# A minibinder against the CRISPR-associated protein Cse2/CasB

The binder covers a mostly helical surface of Cse2/CasB, a type I-E CRISPR-associated protein from an unclassified Solwaraspora. Small nonpolar side chains form a patch there, bordered by several arginines. All effects on binding are inferred from computed models of the complex and ratings of their interfaces, so neither structures nor outcomes are measured.

Target sequence: MSQTNTPARAAIRRRRPFGDDVAKDVAKLQSAFINDAPAAIATLARLRAAAGTLAGSRLDILGVTAVPTEFLPRRLADDPEPVEHARHAALTLYAVHQQSAHDRGMHRDGYGFGQAIALLAAQSPSKDAVRRRFVAMGTAATFTEALHHCRGLVRLLRDKRIALDYGLLADDLREFQAPSGPDKIRSLWGREYHRTTDTTTTTGTDADADTTDSDSPKDQP

Starting binder, 65 residues: MEVVFAEKIKARGLNKEEAREKYLEMIKEKMEKKTGLKFDENFAVEIVYDDLDDEYVFIIEKKEQ

Here is the predicted structure of the unmutated complex.
């Protein structure tokens, strides 16, 4: 029975085709890195050095950050496309996040950015400081400013070993660049944050963070 | 080019040239021991600074045959 009468409160977000492509490449890089493959170590080091830069600015990562042509418009443009900036940002942020974590992947399917930030806030002695940084990212005037805040939050997520879905983040960063995109993404991340806060406020989640379980085991009335 | 070896080393206040001078020969020996390859003119070395952990990543690549 695929018929649903009401949406599940914690339904897992689905990646778009672009986000799926990013997630697939991140997952391959993650697996290789955890297994100490030299090429993955080198790739992550180069991506980390490029964090905070824009697409096309670093020759050493052009092959890794290139967007498949199926996601590009057929006409040539002088400036990089939003998907190019989104992939570059997602991969470089992933490299920052995965740094020195050889025992656990920091990419995890289904963990939206707002969800990850809610888990971070729950583990932070200053929940309000985390929230303020999160709001600053959602109200940033430019994409570059938004990325600055995102990188700061990703460093905090790394310190607490809180994973997220880098394909979903790539989709969100692409959408952020569209007209009305910042408003849409702020709303989306805010909904993720509050949904997660409602389900985790009493558990303290450092050893037992649920990946996707929103506890919808029964039909709703 | 193909990456055959990579290793992280704490910067410990060294700049890139000082780190290269201090560690490069040790890194070449480690690569040879682990891979069975002999370091020669067909290889290139790249050193990337990681300011988040204050480390140098030494990367050895083999040139395409």
């Amino acid at each position: 029975m695929s018929q649903t009468n009401t949406p599940a409160r914690a339904a897992i977000r689905r990646r778009r085709p672009f986000g799926d492509d990013v997630a697939k490449d991140v997952a391959k890089l993650q697996s290789a890195f955890i297994n100490d493959a030299p090429a993955a170590i080198a790739t992550l080091a180069r991506l980390r050095a490029a964090a905070g830069t824009l697409a096309g600015s670093r020759l050493d990562i052009l092959g890794v950050t290139a967007v498949p042509t199926e996601f590009l418009p057929r006409r040539l443009a002088d400036d990089p496309e939003p998907v190019e900036h989104a992939r570059h940002a997602a991969l470089t942020l992933y490299a920052v996040h995965q740094q020195s974590a050889h025992d656990r992947g920091m990419h995890r399917d289904g963990y939206g950015f707002g969800q990850a930030i809610a888990l971070l806030a729950a583990q932070s002695p200053s929940k309000d400081a985390v929230r303020r940084r999160f709001v600053a990212m959602g109200t940033a005037a430019t994409f570059t400013e938004a990325l600055h805040h995102c990188r700061g939050l990703v460093r905090l997520l790394r310190d607490k070993r809180i994973a997220l879905d880098y394909g979903l983040l790539a989709d969100d960063l692409r959408e952020f660049q569209a007209p009305s995109g910042p408003d849409k993404i702020r709303s989306l991340w805010g909904r993720e944050y509050h949904r997660t806060t409602d389900t985790t406020t009493t558990t303290g989640t450092d050893a037992d963070a649920d990946t996707t379980d929103s506890d919808s085991p029964k039909d709703q009335p | 080019m193909e990456v055959v070896f990579a290793e992280k080393i704490k910067a410990r206040g060294l700049n890139k040239e000082e780190a290269r001078e201090k560690y490069l020969e040790m890194i070449k020996e480690k690569m040879e021991k682990k891979t069975g390859l002999k370091f020669d003119e067909n290889f290139a070395v790249e050193i990337v600074y990681d300011d988040l952990d204050d480390e140098y990543v030494f990367i050895i690549e083999k040139k395409e045959q």

The binder presents a three-stranded sheet. Its V3, A6, V48, V57 and I59 cover the target's P38, A39, I41, A42 and A45. Its E46 and E61 pair with target R46, D50 pairs with target R48, and the loop carrying L52 and D53 reaches target V96, Q99 and R155.

Substitutions are always in the binder. Each mutant is made from, and compared with, the baseline, meaning the best design up to that point.

## K8F/K30R

K8F/K30R brings a large predicted loss. Binder K8, on the first strand, lies near the like-charged target R48, while K30, in the helix, has no stable contact. Phenylalanine might be expected to relieve that repulsion, but the mutant cannot be placed reliably on the target. There are thus no new contacts to interpret, and neither substitution can be singled out.

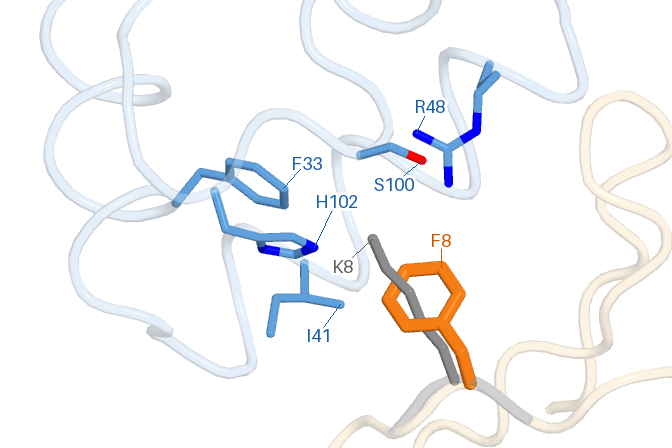
Close-up of K8F, with the old side chain gray, the new one orange, and target F33, I41, R48, S100 and H102 blue. Dashes in these pictures mark polar contacts in a single prediction; a bond that most other predictions lack is treated as absent in the text.

## L52E/E64P

With L52E/E64P, predicted binding is improved. The loop leucine rests against target V96, Q99 and R155. Glutamate still touches V96 and R155 and adds salt bridges to target R151, R155 and R158, while binder D51 also pairs with R151. Position 64 makes no lasting contact as either residue. An acid facing an arginine cluster is the likely source of the gain, though this pair alone cannot establish that. Both substitutions enter the baseline.

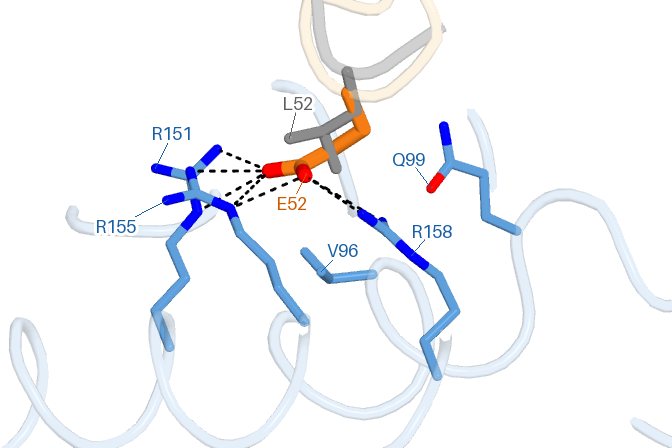
L52E shown with target V96, Q99, R151, R155 and R158.

## E46W/E52L

The E46W/E52L mutant is predicted to bind far more weakly. On the second strand, binder E46 forms a salt bridge with target R46, whereas tryptophan only grazes it. Leucine at 52 keeps nonpolar contact but cannot pair with the arginine cluster. Binder D51 also loses target R151, and a baseline hydrogen bond from binder K8 to the target's Q99 backbone disappears. Removing charge pairs at both sites plausibly outweighs any relief from taking E46 away from the acidic target D60.

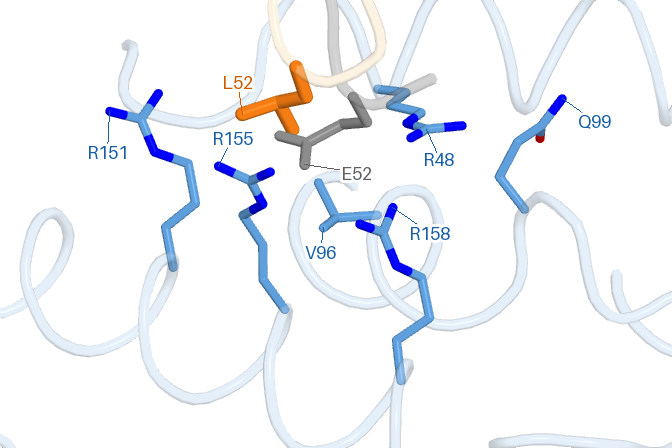
E52L beside target R48, V96, Q99, R151, R155 and R158.

## F5Q/V57I

F5Q/V57I is expected to hurt considerably. Position 5, on the first strand, just brushes target P38 before and after, and position 57, on the third, stays against target A45. The binder's K8 loses its hydrogen bond to the target's Q99 backbone, but the contacts do little to explain so large a loss.

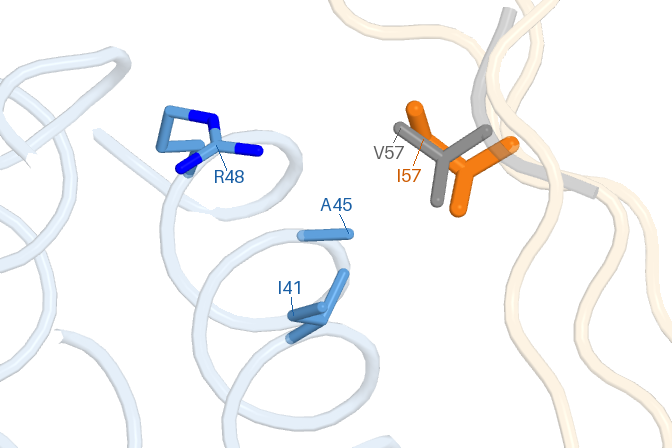
V57I with target I41, A45 and R48.

## A6L/E52Q

Predicted binding is sharply reduced by A6L/E52Q. Binder A6, on the first strand, touches target I41; leucine also reaches P38 and A42, and binder V48 gains contact with target R46. Glutamine at 52 has roughly glutamate's shape without its charge, and it leaves the arginine cluster and V96 to lie against target R48. The D51 salt bridge and K8 hydrogen bond go too. Extra nonpolar contact apparently fails to make up for the lost charge pairs, although the leucine could itself be a poor fit.

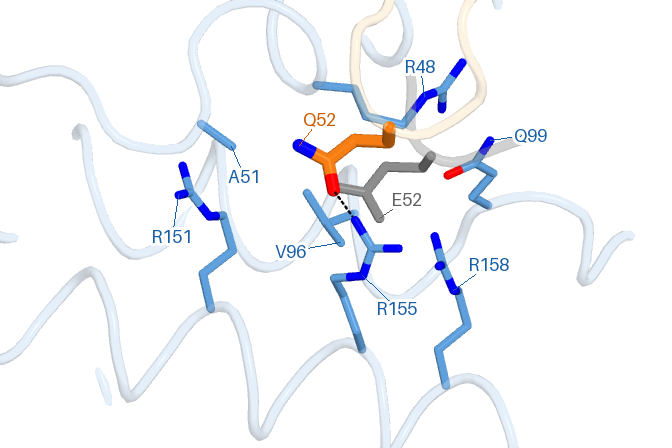
E52Q among target R48, A51, V96, Q99, R151, R155 and R158.

## E55S

E55S gives a large predicted gain. Neither glutamate nor serine at this third-strand position holds a contact with the target, so the contacts do not account for the result. Removing a charge near the binder's acidic loop might favor its bound shape, but that is conjecture. Binder K8 loses its hydrogen bond to the target's Q99 backbone here as well, which suggests that bond is dispensable. S55 is carried forward.

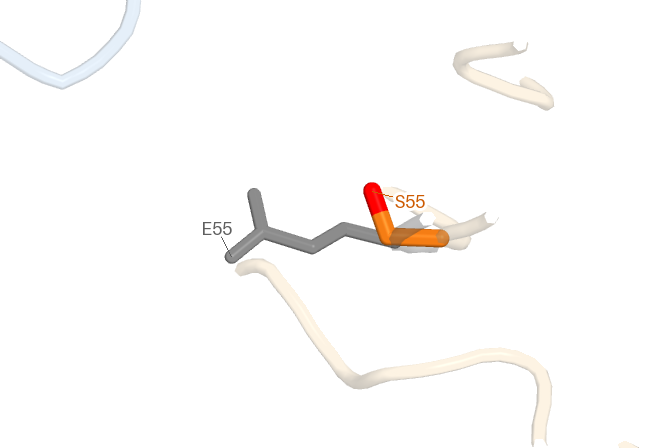
Close-up of E55S, with no target residue near enough to be drawn.

## E52L

On its own, E52L reduces predicted binding. In this baseline, binder E52 lies against target R48, V96 and Q99 and forms salt bridges with R151, R155 and R158. Leucine fits against V96, Q99 and R155 but offers no charge. This mutant isolates position 52 and supports the view that the pocket prefers an acid to a hydrophobic group of similar size.

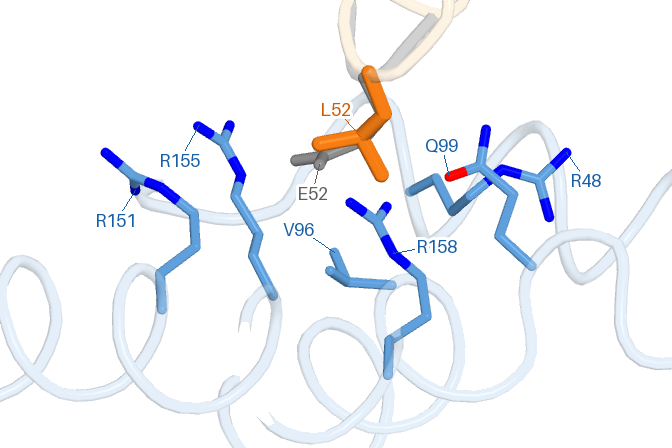
E52L with target R48, V96, Q99, R151, R155 and R158 around it.

## E25P/Y49V

The E25P/Y49V mutant is predicted to bind more tightly. Position 25, in the binder's helix, has no persistent target contact, and position 49, on the second strand, only skims target A49 as either residue. Binder D51 and E52 both lose their salt bridges to target R151, so the contacts offer no reason for the gain. Valine suits strands and proline tends to disrupt helices, so a change within the binder is possible. Both substitutions join the baseline, their separate effects unknown.

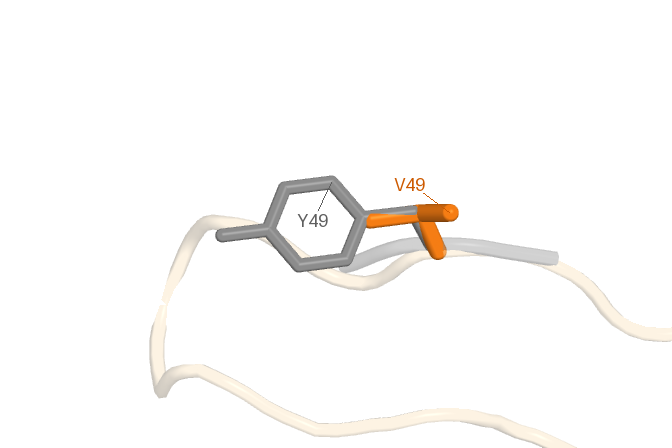
Close-up of Y49V, where no target residue lies within drawing range.

## V57W

V57W leads to a predicted loss. Binder V57 rests on target A45, and tryptophan extends that contact to I41. However, binder V48 comes away from A45, and binder K8 no longer sits near target R48. The large ring may keep the neighboring strand from settling onto the target helix, costing more than it adds.

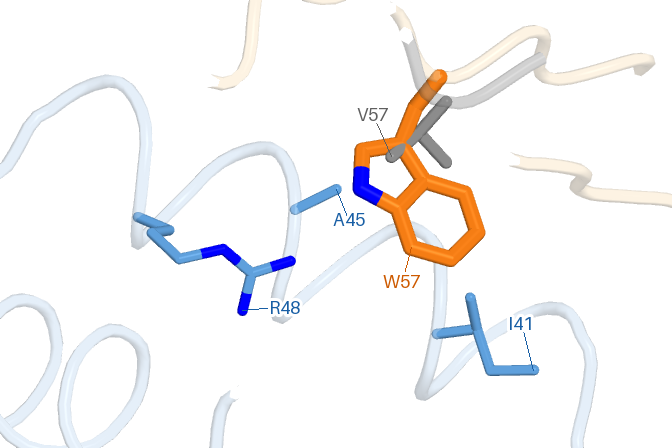
V57W next to target I41, A45 and R48.

## A6G/D50L

Predicted binding falls steeply with A6G/D50L. Binder A6 now contacts target P38 and I41, which glycine hardly reaches. On the second strand, D50 makes a salt bridge with target R48 and a hydrogen bond to Q99; leucine stays against R48 but can form neither. Binder E52 also slips off target V96 and Q99, and K8 no longer lies near R48. Both substitutions remove interactions, so either or both could be responsible.

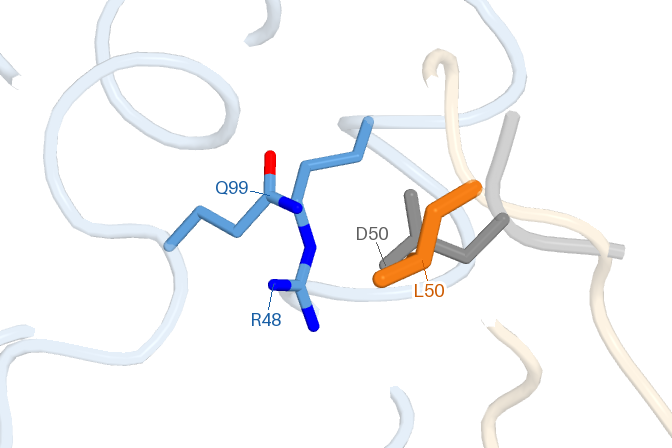
D50L with target R48 and Q99.

## I59Y

I59Y is expected to hurt binding. Isoleucine on the third strand covers target A42. Tyrosine keeps that contact and adds a hydrogen bond to target R46, but binder E46 and E61 both lose their salt bridges to that arginine. A neutral hydrogen bond seems a poor exchange for those charge pairs, even with E46 no longer near target D60.

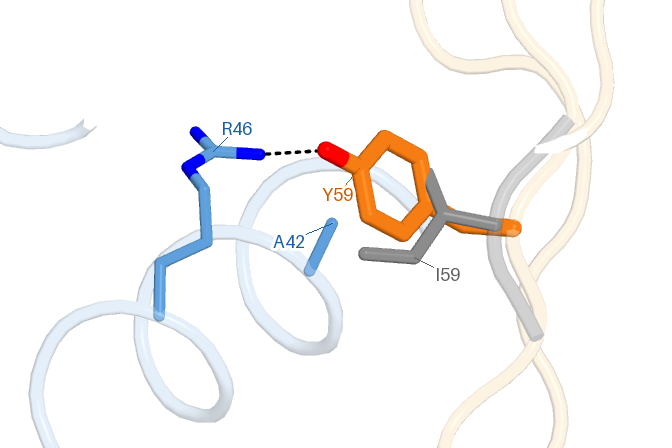
I59Y alongside target A42 and R46.

## D53T/E61D

D53T/E61D produces a large predicted loss. In the loop, binder D53 hydrogen-bonds to target Q99, whereas threonine simply leans on it. Binder D50 also loses its bond to Q99, while E52 gains close contact with target R155. The shorter acid at 61, on the third strand, retains the salt bridge to target R46. The contacts point toward the lost bonds to Q99, though a cost from E61D cannot be excluded.

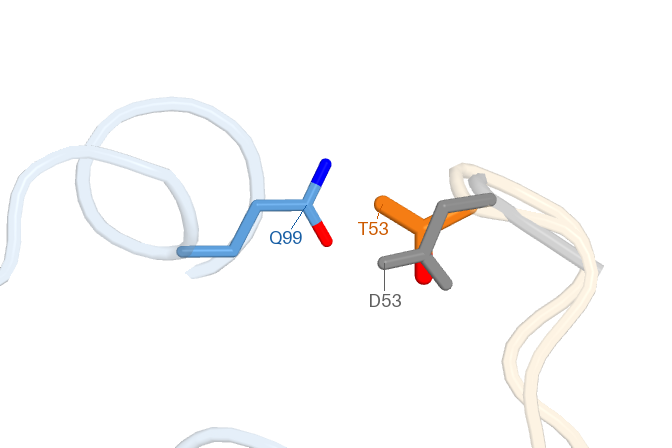
D53T and target Q99.

## V48R

With V48R, predicted binding is greatly reduced. The second-strand valine lies against target A45 and R46. Arginine preserves those contacts and forms a salt bridge with target D60, but it brings positive charge close to target R46 and R58. Repulsion, perhaps with the cost of fitting a long charged side chain into a valine's space, probably outweighs the new pairing.

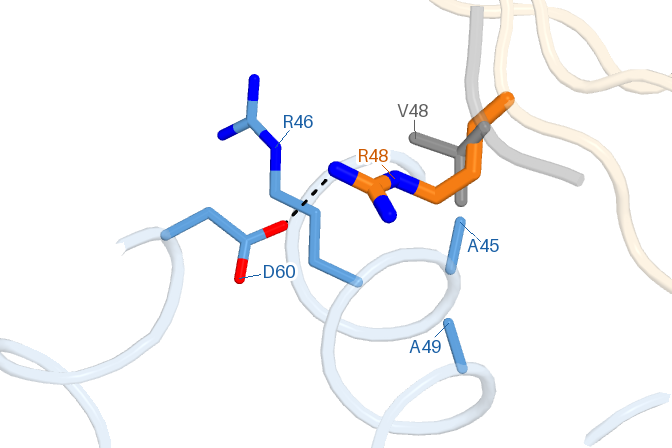
V48R near target A45, R46, A49 and D60.

## K34Q/E52L

The K34Q/E52L mutant is predicted to bind much more weakly. Position 34, in the binder's helix, has no regular target contact either way. Leucine at 52 touches target R48, V96 and R155 but gives up glutamate's salt bridges to R155 and R158, and binder K8 is no longer close to R48. The loss exceeds that of E52L alone, but the baseline has changed since, so the difference cannot be assigned to K34Q.

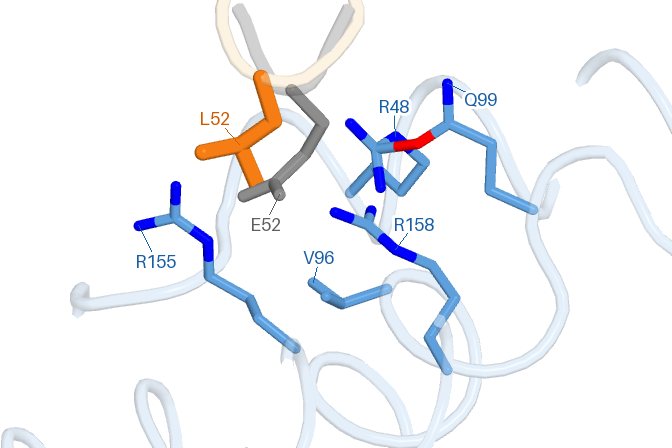
E52L shown against target R48, V96, Q99, R155 and R158.

## A6L/E46K

A6L/E46K is expected to hurt badly. In the baseline, binder A6 fits against target P38 and I41, and binder E46 pairs with target R46. The mutant has no trustworthy modelled placement, so any explanation is tentative. Lysine could repel R46 despite the nearby target D60, and leucine could crowd the nonpolar patch.

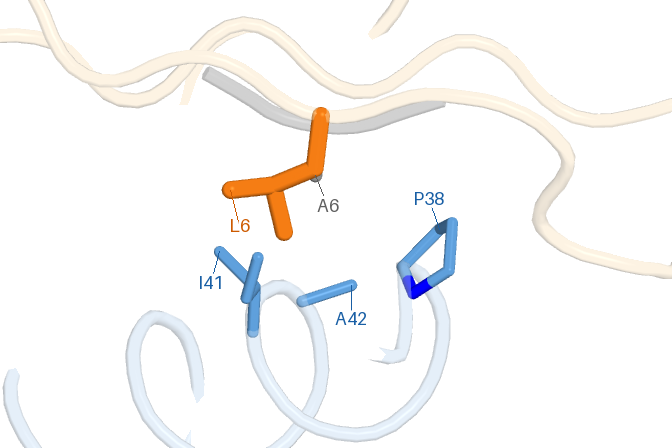
A6L with target P38, I41 and A42, the mutant superimposed on the baseline's pose.

## The resulting design

The best design overall is the E25P/Y49V mutant, which differs from the start by E25P/Y49V/L52E/E55S/E64P. It is predicted to bind far more tightly than the starting binder, and its interface is modelled with confidence.

Final sequence: MEVVFAEKIKARGLNKEEAREKYLPMIKEKMEKKTGLKFDENFAVEIVVDDEDDSYVFIIEKKPQ

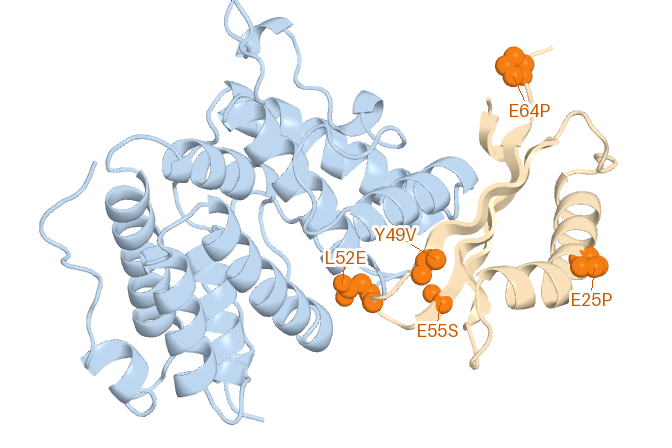
The whole final complex, with the target pale blue, the binder pale orange and the side chains that differ from the start as orange spheres.

## What this target wants from a binder

The predictions favor compact nonpolar side chains over the target's P38 to A45 stretch, supplied by binder V3, A6, V48, V57 and I59. Aromatic replacements at 57 or 59 and arginine at 48 each lower predicted binding despite adding contacts. Alanine remains the preferred choice at 6, although its alternatives appear only in double mutants.

Around this patch, the models favor acids. The clearest case is binder E52, facing target R155 and R158. Binder D50 pairs with target R48, D50 and D53 hydrogen-bond to target Q99, and E46 and E61 pair with target R46; the support for these is less direct. Serine is favored over glutamate at 55, and P25, V49 and P64 come from improved pairs, all without a clear explanation from contacts.

The predictions argue against neutralizing the interface acids, adding positive charge near target R46, and gaining a contact with a bulky side chain at the expense of existing ones.